# Designing a nanobody against a Poribacteria HTH luxR-type domain-containing protein

Target, the HTH luxR-type domain-containing protein from Poribacteria bacterium: MPKRVSAKQLLTACRMSFDGKSNREIANALDFSETTVSNWRKLDIWQEFEAELIDAYKQKVLNLESVTPS

Starting nanobody, numbered sequentially rather than by an antibody scheme: QVQLQESGGGLVQAGGSLRLTCALSERDEDLDVLGWFRQPPGKEREFVASLYWSTRITHYTDSVKGRFTISRDNAENTLYLQMNSLKTEDTAVYYCAATASVNFRDPGEIDYWGQGTQVTVSS

A model of the two together, with the target as the first chain:
Amino acid sequence: MPKRVSAKQLLTACRMSFDGKSNREIANALDFSETTVSNWRKLDIWQEFEAELIDAYKQKVLNLESVTPS
Amino acid sequence: QVQLQESGGGLVQAGGSLRLTCALSERDEDLDVLGWFRQPPGKEREFVASLYWSTRITHYTDSVKGRFTISRDNAENTLYLQMNSLKTEDTAVYYCAATASVNFRDPGEIDYWGQGTQVTVSS
């Protein structure tokens, strides 16, 4: 069998994409083809990872808008 | 090599609760998907619940949604399955499992299995 999809590598690629890296940049960094990265973006789990990253970003922005008196 | 040790199984009446624990001998960051399978008497091993350790994204088989909760304790290197509102059809040997693969639901994609713990739900 060619290979299974690694959960850790997929999450890493998704974080790089969220940070603005291109498919080429991700492929080069993780030593995969651009086609592999493009196929990963189509997986349902990729979209779940993106949703988690978006939610975490929203919480970070909300926390930065909270000012604790010093 | 990681080892998985289940505990918390036993005999319980229908409607009752049990909490299964899976102790991991070490944390392997490449094994990011962990969870539980079960094998009812005379049936094949079936998926119950999974958790992505780093993100805490969870998935459940339909028959346990709302009754079972998977969770983890990063400091204790431990995975849990809280089983509430137990039914006789939940009777099975429960296995802790870990994999590097996103395809946790496929038992053939599992890298490590625990020894199993018996859960028996009496009416």

However believable they seem, all structures and binding effects here are computed, not measured.

## Step 1

Q: What does V102->I, in the binder's CDR3, do to the starting design?

A: Predicted affinity increases, and this variant becomes the template, the best design so far. Like valine, isoleucine makes a backbone-to-backbone hydrogen bond with target V5 and rests against V5 and A7. It also reaches L10 and I45, so its extra carbon probably fills a hydrophobic patch more completely.

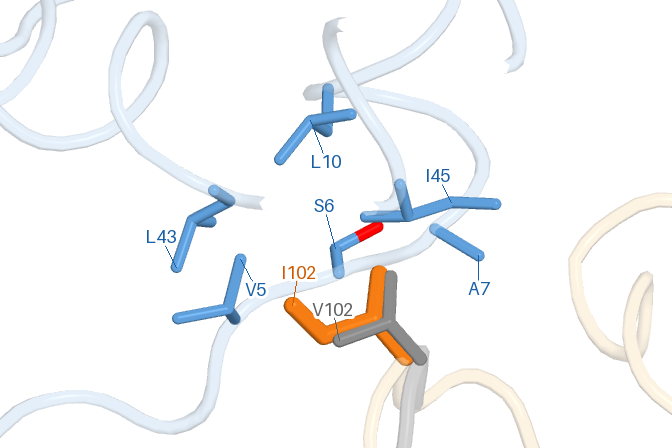
V102->I beside target V5, A7, L10 and I45, with the old side chain gray, the new one orange and target residues blue. Each close-up shows one of several predicted models, with close polar atoms joined by dashes; the discussion ignores those that don't recur across predictions.

## Step 2

Q: How does the template respond to E29->D, which shortens an acidic side chain in CDR1?

A: The mutation is predicted to be helpful and is carried forward. Glutamate forms a salt bridge with target K8, whereas aspartate only grazes it. These contacts do not explain the gain, but they suggest that this salt bridge is dispensable.

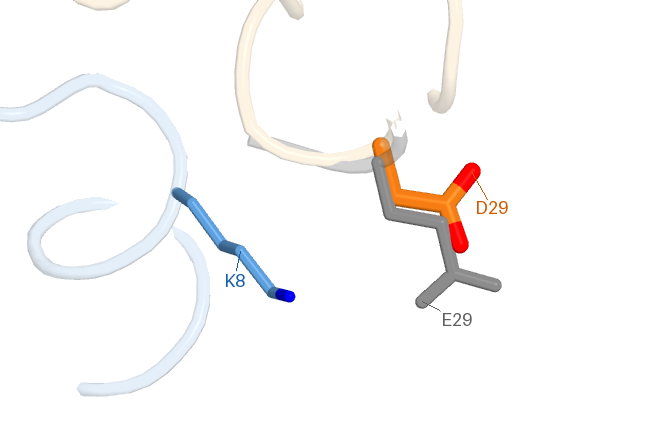
E29->D shown with target K8.

## Step 3

Q: What follows from E109->L in CDR3?

A: Predicted affinity decreases sharply, so E109 stays. Leucine preserves the backbone hydrogen bond to target R4 and lies against that arginine, so no lost contact accounts for the drop. One possibility is that a negative charge here complements the positive R4 even without a steady salt bridge.

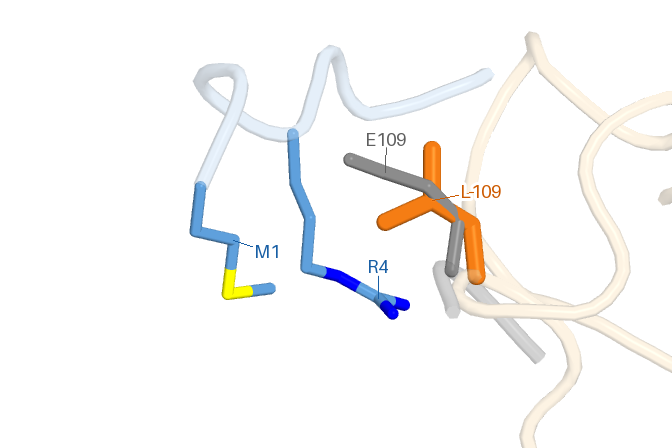
E109->L near target M1 and R4.

## Step 4

Q: How does the design fare with T99->E, which adds an acid to CDR3?

A: This is predicted to be very harmful and is discarded. Threonine has only marginal contact with target R4, and with glutamate no reliable binding pose emerges. The longer, charged side chain may not fit here, though without a pose the cause is uncertain.

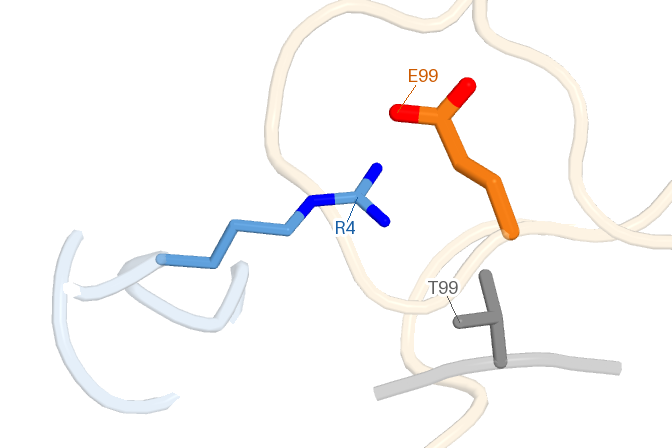
T99->E alongside target R4.

## Step 5

Q: What is the effect of Y52->G in CDR2?

A: Predicted affinity decreases steeply, and the template keeps Y52. The tyrosine sits against target A7 and I45, while the glycine variant cannot be placed on the target with confidence. Removing the ring plausibly leaves a gap over these nonpolar residues, and glycine may also loosen the loop.

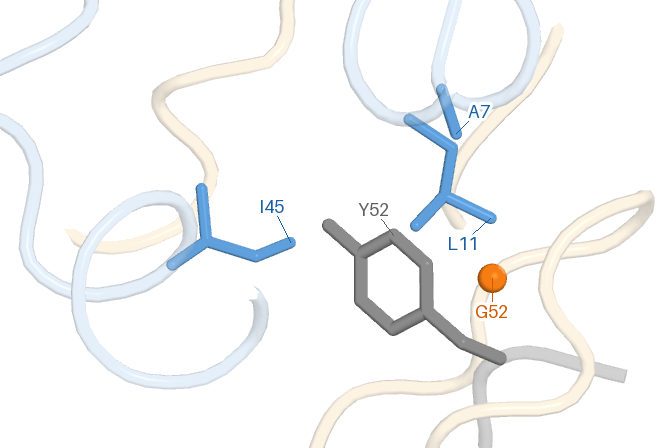
Y52->G with target A7, L11 and I45.

## Step 6

Q: And what about Y52->A, which puts a methyl group at the same position?

A: It is predicted to be severely harmful and is dropped. Tyrosine's contacts with target A7 and I45 again give way to an uncertain pose. Alanine is less flexible than glycine, so the missing ring is a likelier explanation for both results than a loose backbone.

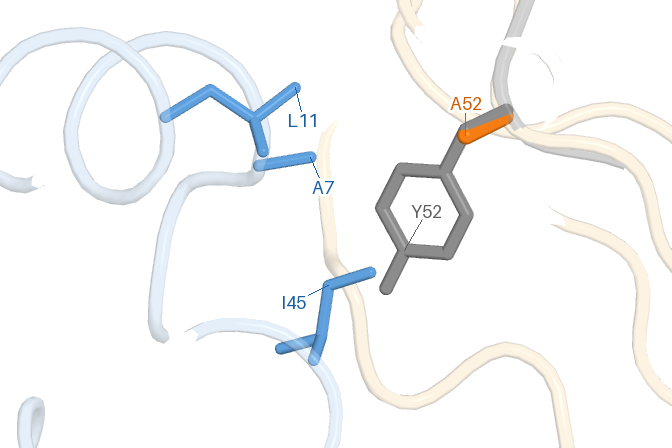
Y52->A laid onto the template's pose, with target A7, L11 and I45.

## Step 7

Q: What happens when I102->Y brings an aromatic ring into CDR3?

A: A large decrease in predicted affinity follows, so I102 remains. Tyrosine keeps the backbone bond to target V5 and the contacts with V5, A7 and L10, but trades I45 for L43. Elsewhere, binder D29 gains a backbone hydrogen bond to target K8, and binder D32 also meets K8. Despite these additions, the broad ring seems to suit the patch less well than a compact aliphatic chain.

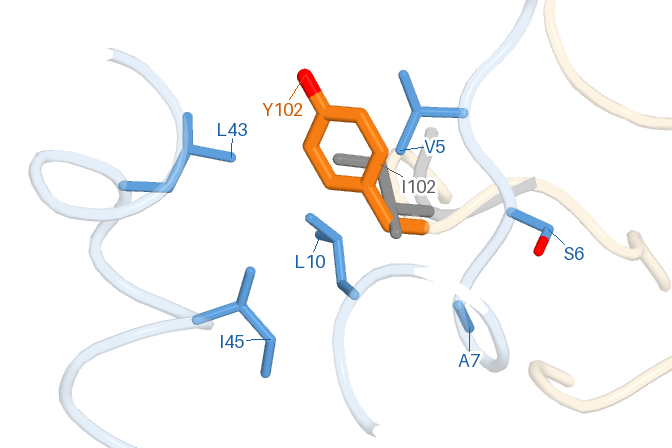
I102->Y among target V5, A7, L10, L43 and I45.

## Step 8

Q: What comes of D32->E, which lengthens an acidic side chain in CDR1?

A: Predicted affinity increases, and E32 joins I102 and D29 in the template. Aspartate merely brushes target A7 and L11, while glutamate settles against both. The charge is unchanged and both partners are nonpolar, so the benefit probably comes from the added methylene and its reach.

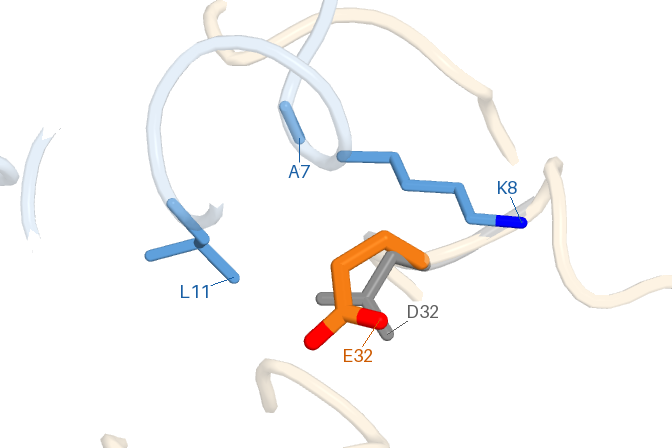
D32->E next to target A7, K8 and L11.

## Step 9

Q: How does I102->W compare with the updated template?

A: It is predicted to be strongly harmful and is set aside. Tryptophan retains isoleucine's backbone bond to target V5 and its current contacts with V5, A7 and L10, and adds L43. Binder R56 gains a backbone hydrogen bond to target E52.

However, binder D30 loses its salt bridge with target K8, binder T55 leaves target L11, and binder E109 loses its backbone bond to target R4. These scattered changes suggest that the bulky ring shifts the whole interface.

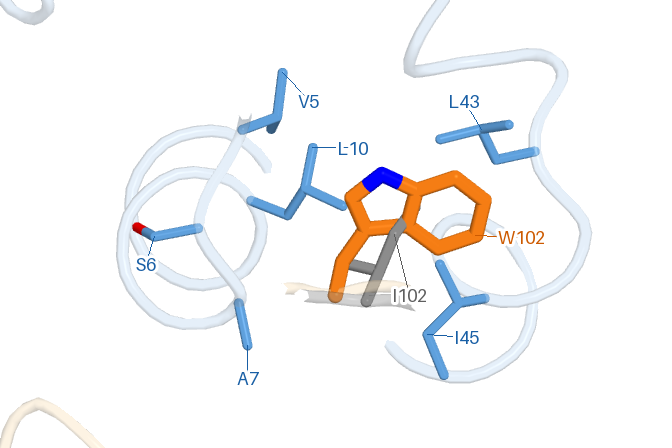
I102->W among target V5, A7, L10, L43 and I45.

## Step 10

Q: What does Y52->H, a smaller and more polar ring in CDR2, do?

A: Predicted affinity decreases greatly, leaving the template unchanged. Histidine touches target I45, as tyrosine does, and adds F49. Yet binder E32 parts from target L11, and binder I57 from target I45. Together with the glycine and alanine results, this suggests that tyrosine's large ring supports the packing around it.

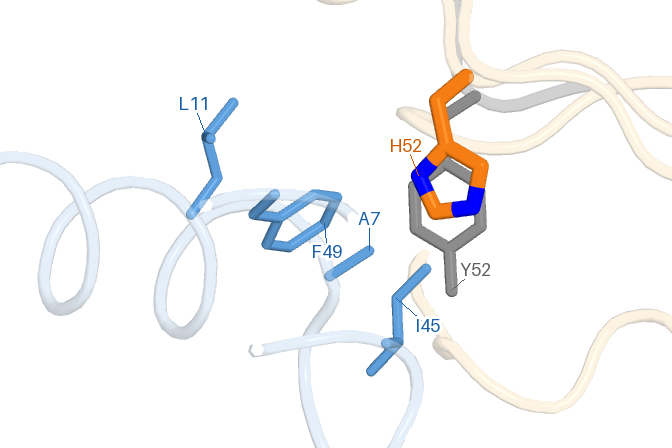
Y52->H with target A7, L11, I45 and F49.

## Step 11

Q: What is the result of reversing a CDR1 charge with D29->K?

A: The mutation is predicted to be harmless, but without a gain D29 stays. Both residues make only glancing contact with target K8. Two lysines close together would be expected to repel, so position 29 probably lies too far toward the edge for its charge to matter much.

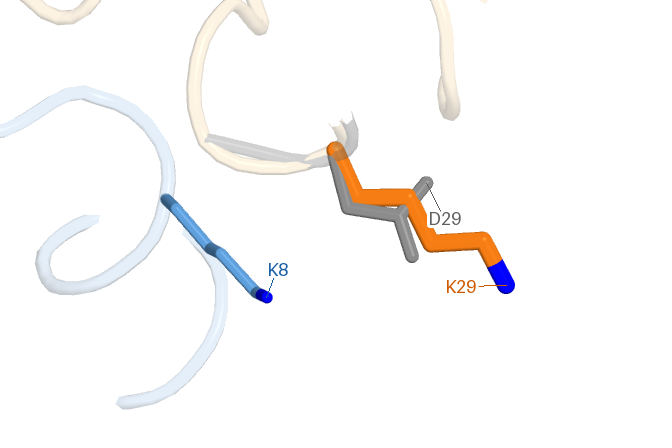
D29->K shown with target K8.

## Step 12

Q: Where does I102->R, in CDR3, leave the design?

A: Predicted affinity decreases drastically, and isoleucine is retained. It bonds to the backbone of target V5 and nestles against V5, A7 and L10, whereas the arginine variant has no dependable pose. A long, charged side chain is probably costly to bury among these nonpolar residues.

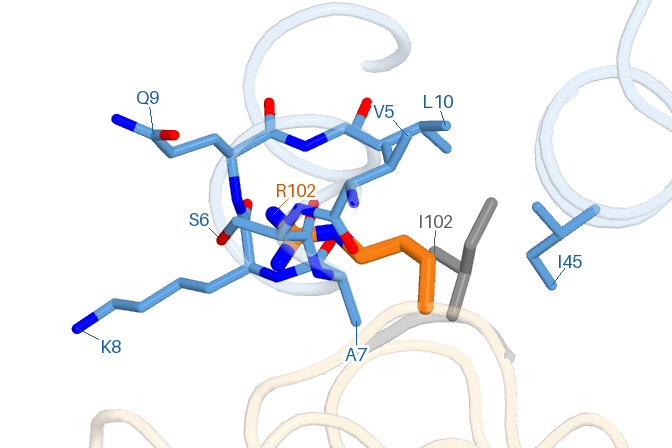
I102->R laid onto the template's pose, near target V5, A7, K8, L10 and I45.

## Step 13

Q: What difference does H59->Y make in CDR2?

A: Predicted affinity is about the same, and H59 is kept. Either ring lies against target E48 and hydrogen-bonds to it, and tyrosine adds a hydrogen bond to the backbone of target I45. That extra bond may do little more than replace one to water.

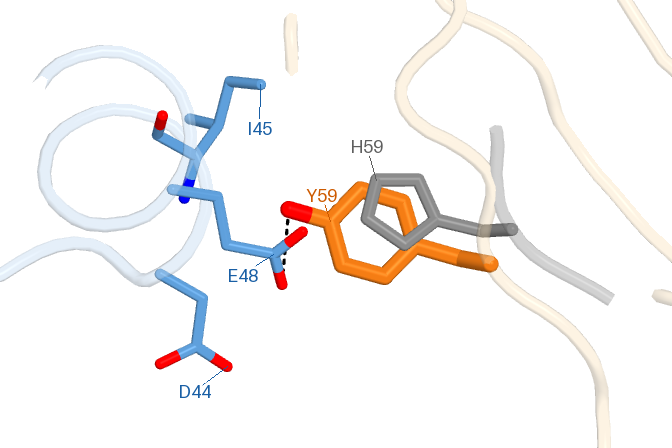
H59->Y beside target D44, I45 and E48.

## Step 14

Q: How does removing a methyl group from CDR3, with A100->G, turn out?

A: It is predicted to be harmless, though no improvement, so the template holds. Alanine and glycine make the same backbone-to-backbone hydrogen bond with target A7. This position appears to contribute through its main chain, with little need for the methyl.

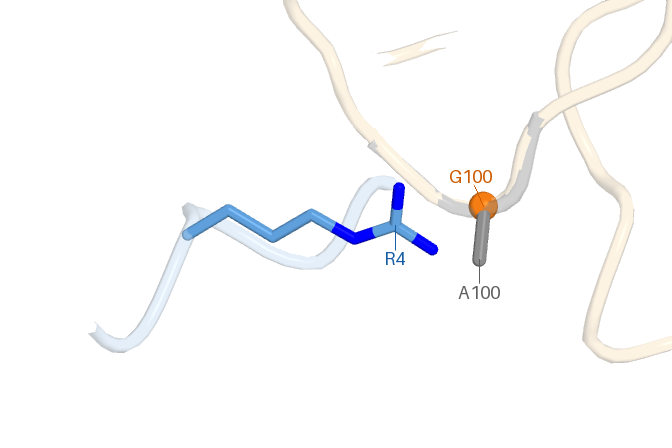
A100->G near target R4.

## Step 15

Q: What happens when D111->N neutralizes an acid in CDR3?

A: Predicted affinity hardly changes, and the mutation is not adopted. Aspartate forms a salt bridge with target R4, while asparagine has no lasting target contact. Binder S101 also leaves R4, and binder I102 loses both its backbone bond and its packing with target V5, while binder Y52 gains contact with target L11. The contacts do not explain why so many losses are tolerated.

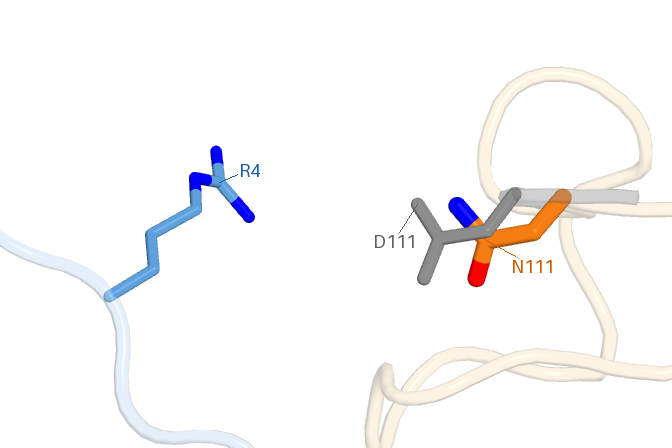
D111->N alongside target R4.

## Step 16

Q: What does the template make of A100->L, a larger side chain in CDR3?

A: This is predicted to be highly harmful, and A100 stays. The backbone bond with target A7 survives. Binder E109 exchanges its packing against target R4 for a salt bridge, and binder T55 loses touch with target L11. Since glycine is tolerated, the likely problem is that leucine crowds the loop and displaces its neighbors.

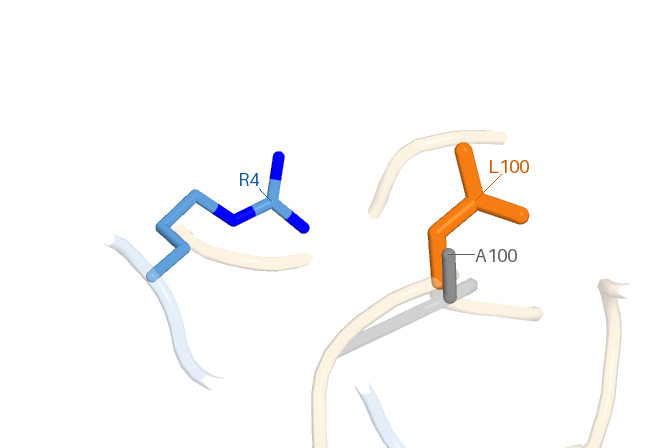
A100->L near target R4.

## The final design

The best design overall combines V102->I, E29->D and D32->E. Its predicted affinity is far higher than that of the starting nanobody, and its interface is modelled with confidence.

Final sequence: QVQLQESGGGLVQAGGSLRLTCALSERDDDLEVLGWFRQPPGKEREFVASLYWSTRITHYTDSVKGRFTISRDNAENTLYLQMNSLKTEDTAVYYCAATASINFRDPGEIDYWGQGTQVTVSS

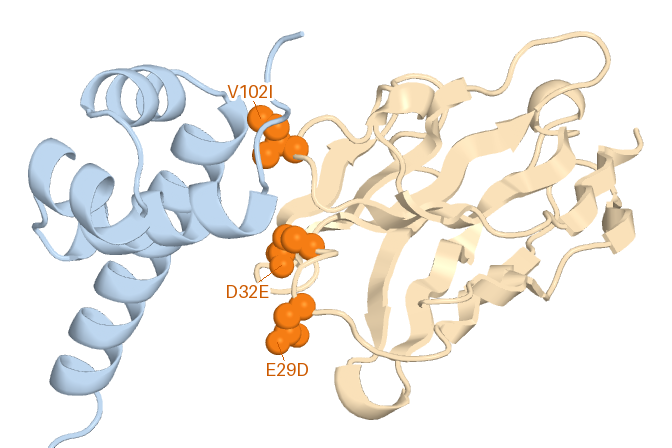
The whole final complex, with the target pale blue, the binder pale orange and side chains that differ from the start as orange spheres.

## What this target wants from a binder

The predictions favor well-fitted nonpolar contact. At binder position 102, isoleucine is the preferred partner for target V5, A7 and L10; valine does less well, and aromatic rings or arginine are best avoided. Position 52 favors tyrosine against target I45 over glycine, alanine or histidine. At position 32, glutamate has the reach to cover target A7 and L11.

Along the target's N-terminal stretch, binder positions 100 and 102 supply backbone hydrogen bonds. Near target R4, the predictions favor a small residue at 100, glutamate over leucine at 109, and threonine over glutamate at 99.

Other positions appear more forgiving. Binder position 59 accepts histidine or tyrosine against target E48, 111 aspartate or asparagine, and 29 aspartate or lysine. Binder D30 pairs with target K8, and binder T55 and I57 cover target F49 and its surroundings, but these positions are untested. Overall, the predictions favor side chains sized to their space, and an extra salt bridge or hydrogen bond is no assurance of a gain.